# Shaping a minibinder against a Micrococcus endonuclease domain

How does a small helical protein cover a surface where hydrophobic side chains lie among charged ones? Burying nonpolar groups is favorable, but stripping water from a nearby charge is costly unless a partner takes the water's place. That is the problem posed by this mostly helical site on an endonuclease domain-containing protein from Micrococcus.

The target sequence, which may be one domain of the protein: MRTARAVLERMRVGADSPYETFLRLALVDAGLPEPHLQARPRAEEWDCPEVDLYVAEADVALQYDGESHLTPERQAADARRDAWLLARGCPTLRVNRLDHREGYRRVIGLVRDRLEQTDGPGGP

The starting binder, 82 residues long: SEEEEAEREEREARRLFEEAARREGFDEGEIRSVLEYLEDPPARPLPERLFRRILRSGRLGRAFFDFLAAMEARAEAEAAAQ

All structures and outcomes here come from predicting each complex and scoring its interface, not from measurement.

At the start, binder helix 3 lies against target F22, L25 and D29, helix 4 runs past target R101, Y19 and A4, and helix 2 meets target P18. Each design is made from, and compared with, the parent sequence, meaning the best one so far. Substitutions always refer to the binder.

## 1. L55→G/F64→L

With L55→G/F64→L, the modelled interaction gets weaker. In the parent, binder L55 on helix 3 nestles among target F22, L25, A26 and Y104, while binder F64 on helix 4 also meets target F22. The variant cannot be placed reliably. Glycine removes a side chain and tends to loosen helices, and leucine replaces an aromatic ring, so either substitution could be responsible.

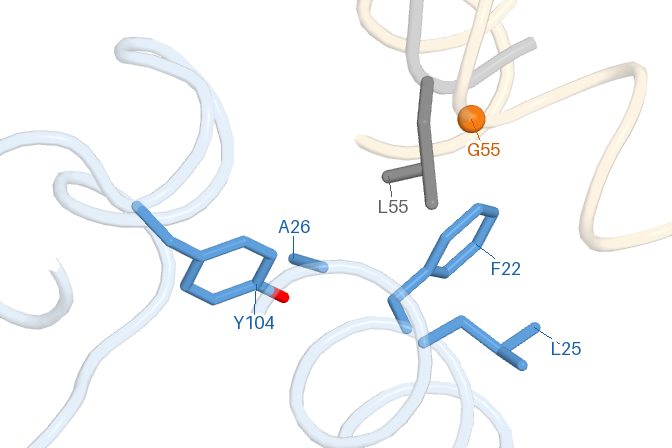
L55→G beside target F22, L25, A26 and Y104, with the old side chain in gray, the new residue in orange and target residues in blue. Each close-up shows one of several predicted models, with close polar atoms joined by dashes; the text counts only contacts that most of the models share.

## 2. A69→S

A69→S scores about level with the parent sequence, which is retained. Alanine at this helix 4 position only grazes target Y19 and R97, and serine does the same, apparently finding no use for its hydroxyl. Salt bridges appear elsewhere, from binder E10 to target R2 and from binder E72 to target R97, without a net predicted benefit.

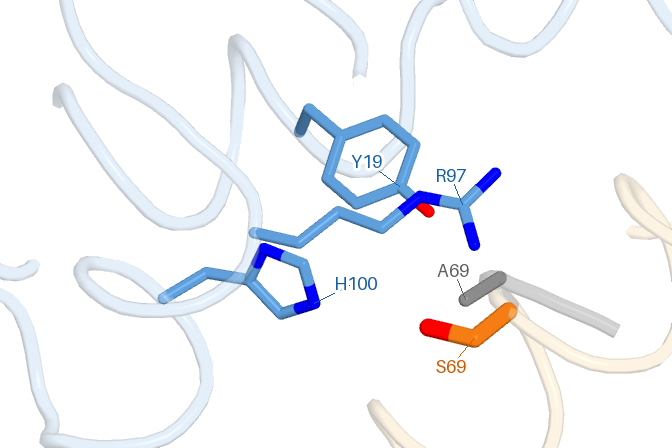
A69→S near target Y19, R97 and H100.

## 3. F51→E

F51→E makes the design less likely to bind, by the model. Binder F51 on helix 3 rests against target T21 and F22, and the glutamate variant has no dependable docked arrangement. Trading an aromatic ring for a carboxylate plausibly costs nonpolar packing that this particular parent relies on.

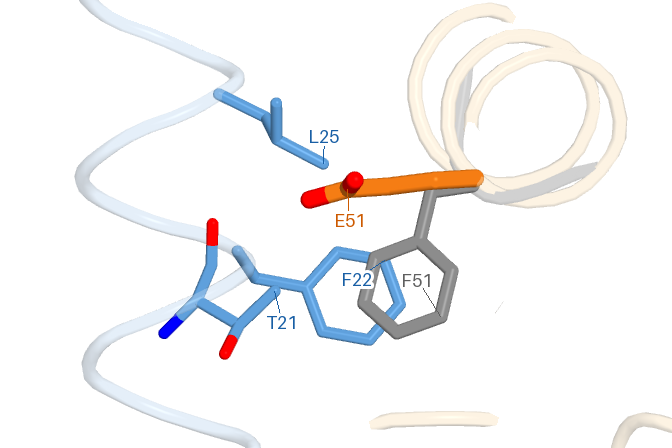
F51→E, laid onto the parent's pose, with target T21, F22 and L25.

## 4. F64→I/F65→Q

The pair F64→I/F65→Q scores below the parent sequence. Both helix 4 rings touch target F22, and binder F65 also reaches target Y19 and H100. Without them, the binder's position is uncertain. A cluster of aromatic rings excludes water well, and branched isoleucine with polar glutamine probably reproduces it poorly, though their effects cannot be separated.

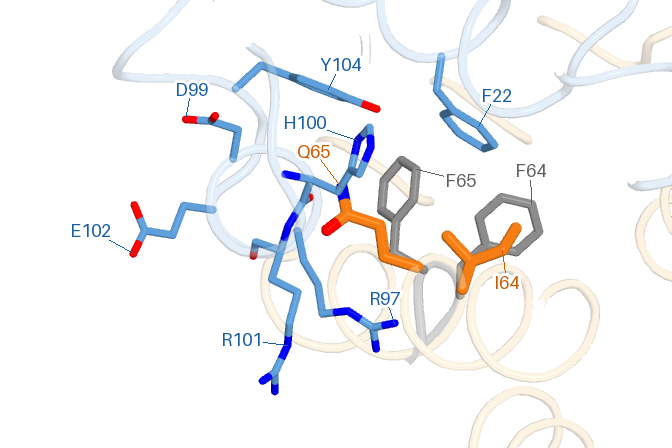
F64→I/F65→Q, overlaid on the parent's pose, with target residues including F22, H100, R101 and Y104.

## 5. A79→L

The modelled interaction gets stronger with A79→L. Alanine, near the end of helix 4, has no lasting contact with the target, whereas the longer leucine reaches target A4. Binder E39 also gains a backbone hydrogen bond to target R10, and the salt bridges seen in design 2 return.

Since those bridges brought no net benefit before, the new nonpolar contact, perhaps with the hydrogen bond, is the likelier explanation. A79→L is carried forward in the new parent sequence.

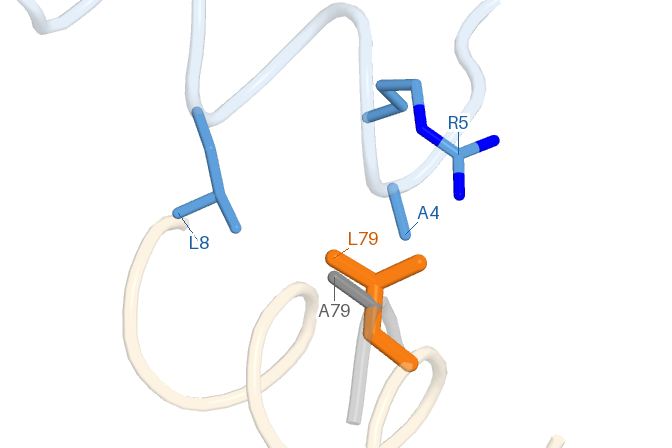
A79→L alongside target A4, R5 and L8.

## 6. A75→Q

A75→Q scores far below the parent sequence. Binder A75, one helical turn before L79, fits against target A4, V7 and L8. With glutamine there, the model finds no convincing complex. A methyl group suits close contact between helices, and a longer, polar side chain probably has neither room nor a good partner.

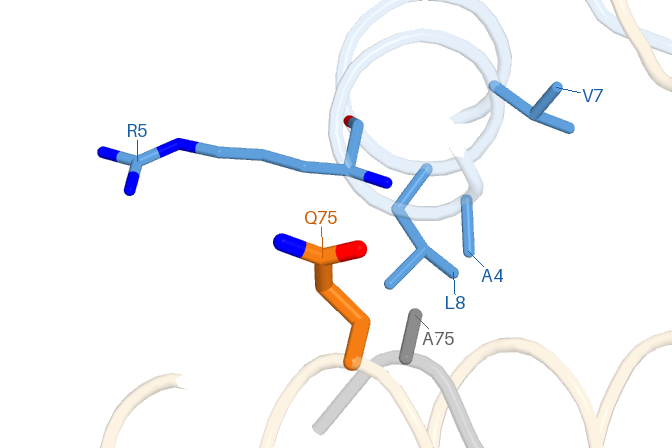
A75→Q facing target A4, R5, V7 and L8.

## 7. E39→Q/F64→Y

Combining E39→Q/F64→Y weakens the modelled interaction. Binder E39, in a loop, has a backbone hydrogen bond with target R10, but glutamine loses it and merely brushes target R2. Tyrosine at binder position 64 keeps the contact with target F22. The cost may come from a shifted loop or from accommodating the added hydroxyl.

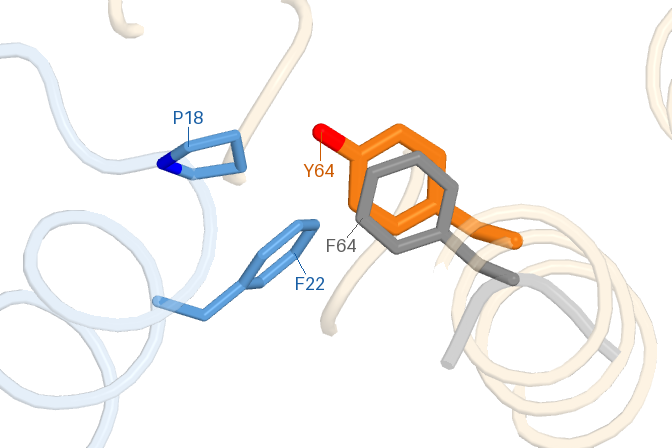
F64→Y next to target P18 and F22.

## 8. R56→N

By the model, R56→N leaves the design less likely to bind. Binder R56 on helix 3 forms a salt bridge with target D29, which asparagine scarcely reaches. The replacement is both shorter and uncharged, so the lost ion pair is the natural explanation.

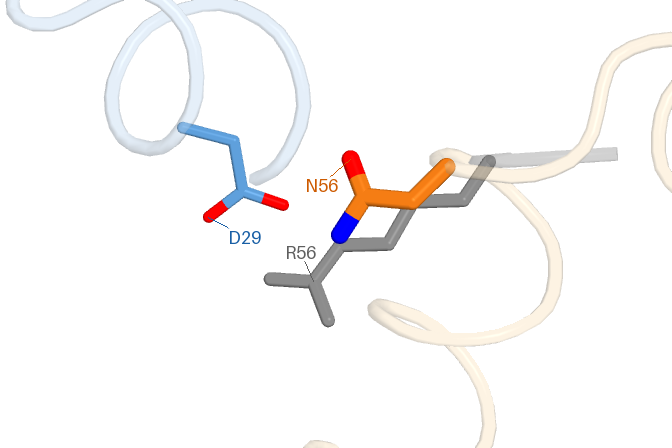
R56→N opposite target D29.

## 9. E48→G/F64→N

E48→G/F64→N scores below the parent sequence. Binder E48 on helix 3 pairs with target R24 and leans on target L25, while binder F64 covers part of target F22. No reliable placement emerges for the variant. Glycine cannot form the salt bridge and asparagine offers little nonpolar surface, so both may contribute.

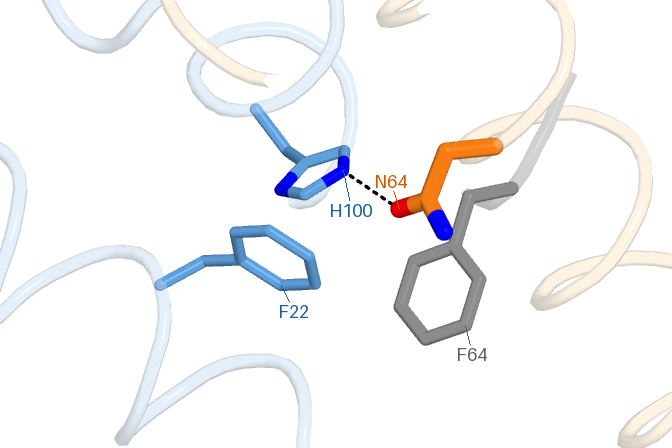
F64→N with target F22 and H100.

## 10. F51→L/L55→D

Under F51→L/L55→D, the modelled interaction gets much weaker. In the parent, binder F51 contacts target T21, F22 and L25, and binder L55 sits among target F22, L25, A26 and Y104. The variant has no well-defined binding mode. Burying aspartate in that hydrophobic patch is a likely penalty, although the smaller side chain at position 51 may share the blame.

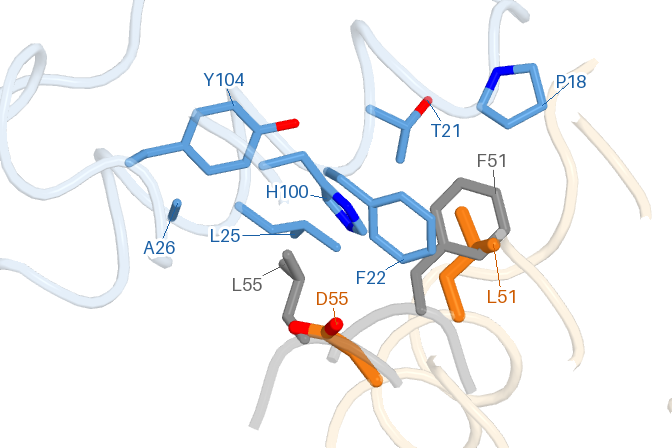
F51→L/L55→D amid target residues including T21, F22, L25, A26 and Y104.

## 11. L38→F/E48→W

The design with L38→F/E48→W is far less likely to bind, by the model. Binder L38 on helix 2 only skims target R2, R10 and P18 in the parent, and binder E48 engages target R24 and L25. With the larger rings, the docking becomes uncertain. Crowding, loss of the salt bridge to target R24, or both could account for this.

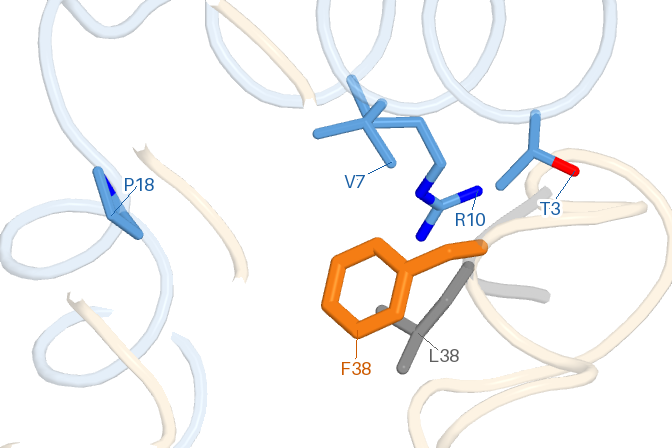
L38→F near target T3, V7, R10 and P18.

## 12. D40→N/F51→E

D40→N/F51→E scores above the parent sequence. Binder loop residue D40 has only glancing contact with target M1, R2 and A6. Asparagine, whose amide can donate a hydrogen bond, bonds to the backbone of target A6 and settles against target A6 and R10. Binder E51 still touches target F22 and L25 but gives up T21. Elsewhere, binder R52 gains contact with target L25, and binder Y37 loses its hydrogen bond to the backbone of target D16.

F51→E alone was unfavorable in design 3, which suggests that the asparagine supplies the gain. However, that earlier parent also lacked L79, so the comparison is imperfect. Both substitutions join the parent sequence.

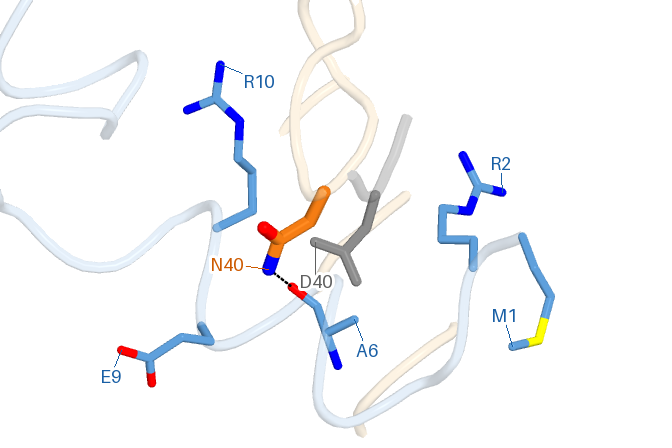
D40→N beside target M1, R2, A6, E9 and R10.

## 13. E10→K/E48→L

E10→K/E48→L greatly weakens the modelled interaction. Binder E10 on helix 1 forms a salt bridge with target R2, and binder E48 in this parent lies against target L25. The variant's placement is unresolved. Lysine would turn an attraction into a repulsion, and leucine removes a negative charge near target R24, so poorer charge matching is a reasonable inference.

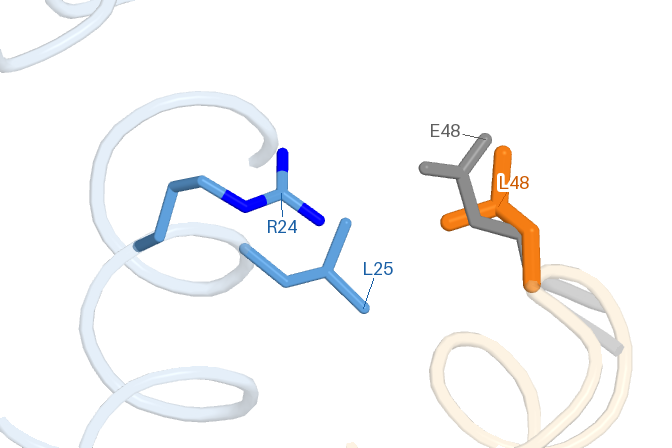
E48→L, superimposed on the parent's pose, with target R24 and L25.

## 14. G61→R

G61→R scores far above the parent sequence. Glycine at this helix 4 position makes no consistent target contact. Arginine extends along target R101, E102 and G103 and hydrogen bonds to the backbone of target R101.

It also approaches the like charge of target R105, but the added contacts seem to outweigh any repulsion. Replacing glycine may steady the helix as well. The parent sequence now includes G61→R.

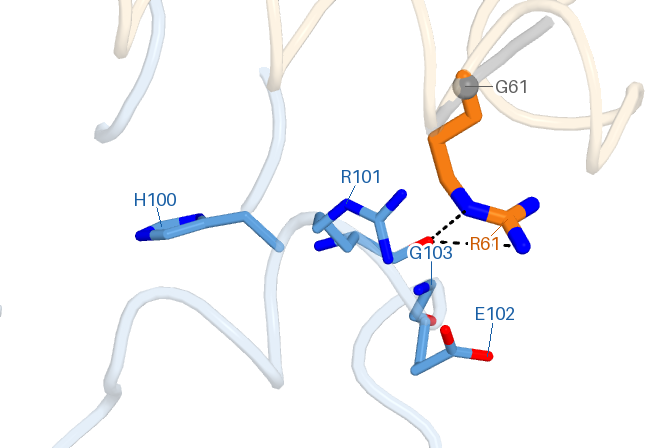
G61→R with target H100, R101, E102 and G103.

## 15. Y37→K/L55→W

Y37→K/L55→W makes binding far less likely, by the model. Binder Y37 on helix 2 touches target P18 and has a backbone hydrogen bond with target R10; lysine keeps only faint contact with target R10 and D16. Tryptophan retains leucine's partners, adds target G103 and hydrogen bonds to target D29.

The surroundings shift too. Binder E39 loses its bond to target R10, and binder N40 lets go of target A6. In exchange, binder L38 bonds to target R10, and binder E51 and F64 reach target T21 and P18, respectively. The losses around the loop may outweigh these gains, but either substitution could have set them off.

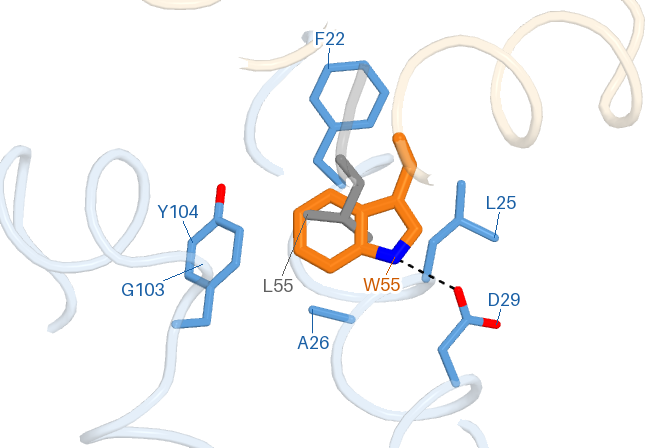
L55→W among target F22, L25, A26, D29, G103 and Y104.

## 16. E72→L

The modelled interaction gets much weaker with E72→L. Binder E72 on helix 4 lies against target L8, M11 and Y19, hydrogen bonds to that tyrosine and forms a salt bridge with target R97. The leucine variant yields no trustworthy complex. Leucine could supply nonpolar surface but neither polar interaction, which suggests that the carboxylate matters here.

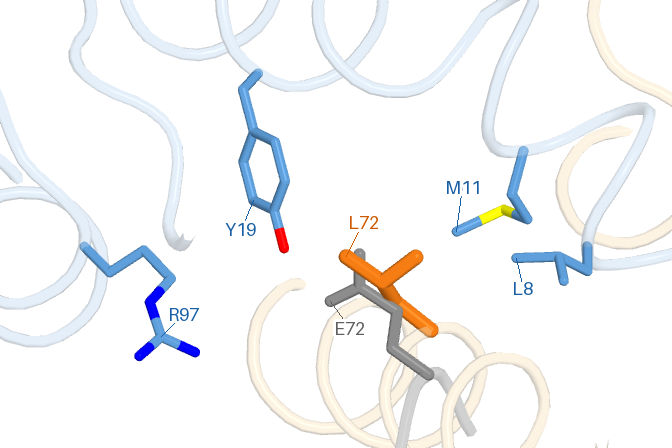
E72→L surrounded by target L8, M11, Y19 and R97.

## 17. R52→L/F65→N

R52→L/F65→N scores far below the parent sequence. Binder R52 on helix 3 rests on target L25 and pairs with target D29, while binder F65 lodges among target Y19, F22, H100 and R101. The model cannot settle on a position for the variant. It gives up an ion pair and a well-surrounded ring together, and either loss could be serious.

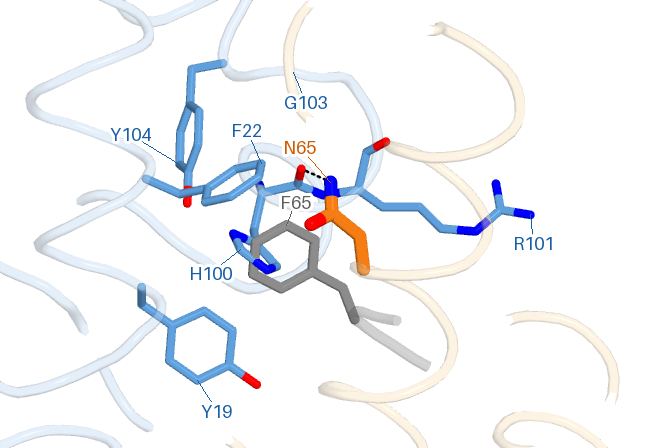
F65→N with target residues including Y19, F22, H100 and R101.

## 18. L68→N/E72→R

With L68→N/E72→R, the design is much less likely to bind, by the model. Binder L68 on helix 4 covers target M11, P18 and Y19, a turn away from the salt bridge between binder E72 and target R97. The variant is not docked with any certainty. Asparagine would put a polar group on a nonpolar patch and arginine would face a like charge, both plausible penalties.

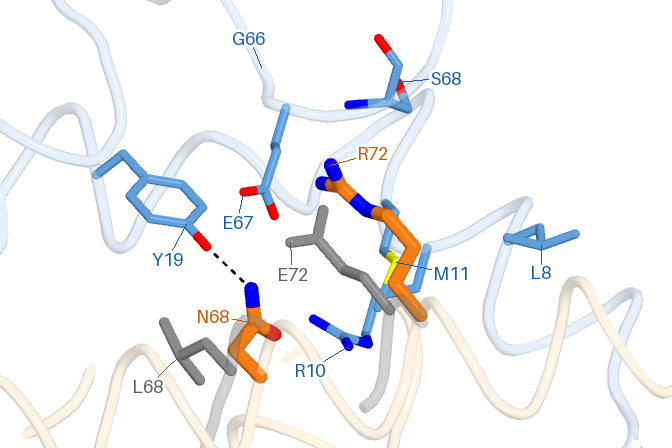
L68→N/E72→R with target residues including L8, R10, M11 and Y19.

## What this target wants from a binder

The best design overall is design 14, which carries D40→N/F51→E/G61→R/A79→L. It scores far above the start, and its interface is predicted with confidence.

Its sequence: SEEEEAEREEREARRLFEEAARREGFDEGEIRSVLEYLENPPARPLPERLERRILRSGRLRRAFFDFLAAMEARAEAELAAQ

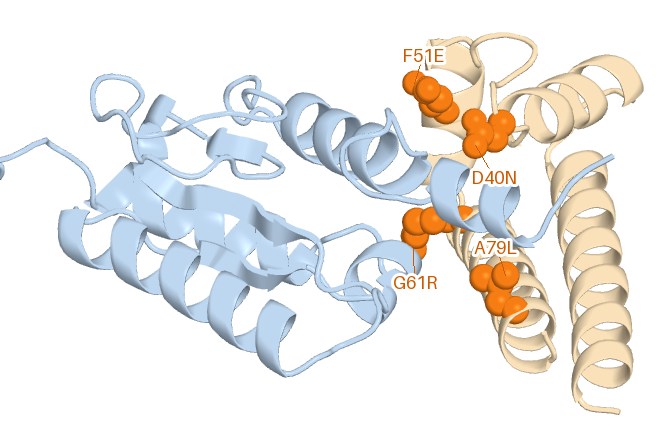
The final complex, with the target in pale blue, the binder in pale orange and the side chains of D40→N/F51→E/G61→R/A79→L as orange spheres.

The predictions favor a hydrophobic center, with binder L55, F64, F65 and L68 covering the surface around target P18, Y19, F22 and L25. Every design that alters these positions scores lower, although each changes two residues at once. Toward the end of helix 4, size appears to matter: a small alanine suits position 75, while leucine at 79 spans the gap to target A4.

Around that center, the model favors matched polar groups. Single substitutions support glutamate at binder 72 for target Y19 and R97, and arginine at 61 for the backbone of target R101. They also support arginine at 56, though its bridge to target D29 is absent from the final interface, where binder R52 pairs with that residue. Paired substitutions give more tentative support to asparagine at 40 and to glutamates at 10 and 48, facing target R2 and R24. Glutamate at 51 is accepted in the company of binder N40 and L79, but is not shown to help by itself.

The predictions argue against small polar residues in the hydrophobic center, a long polar side chain at 75, and removing or reversing paired charges. They favor keeping the center intact while giving underused positions at its edge side chains that can reach nearby nonpolar surface or exposed target backbone.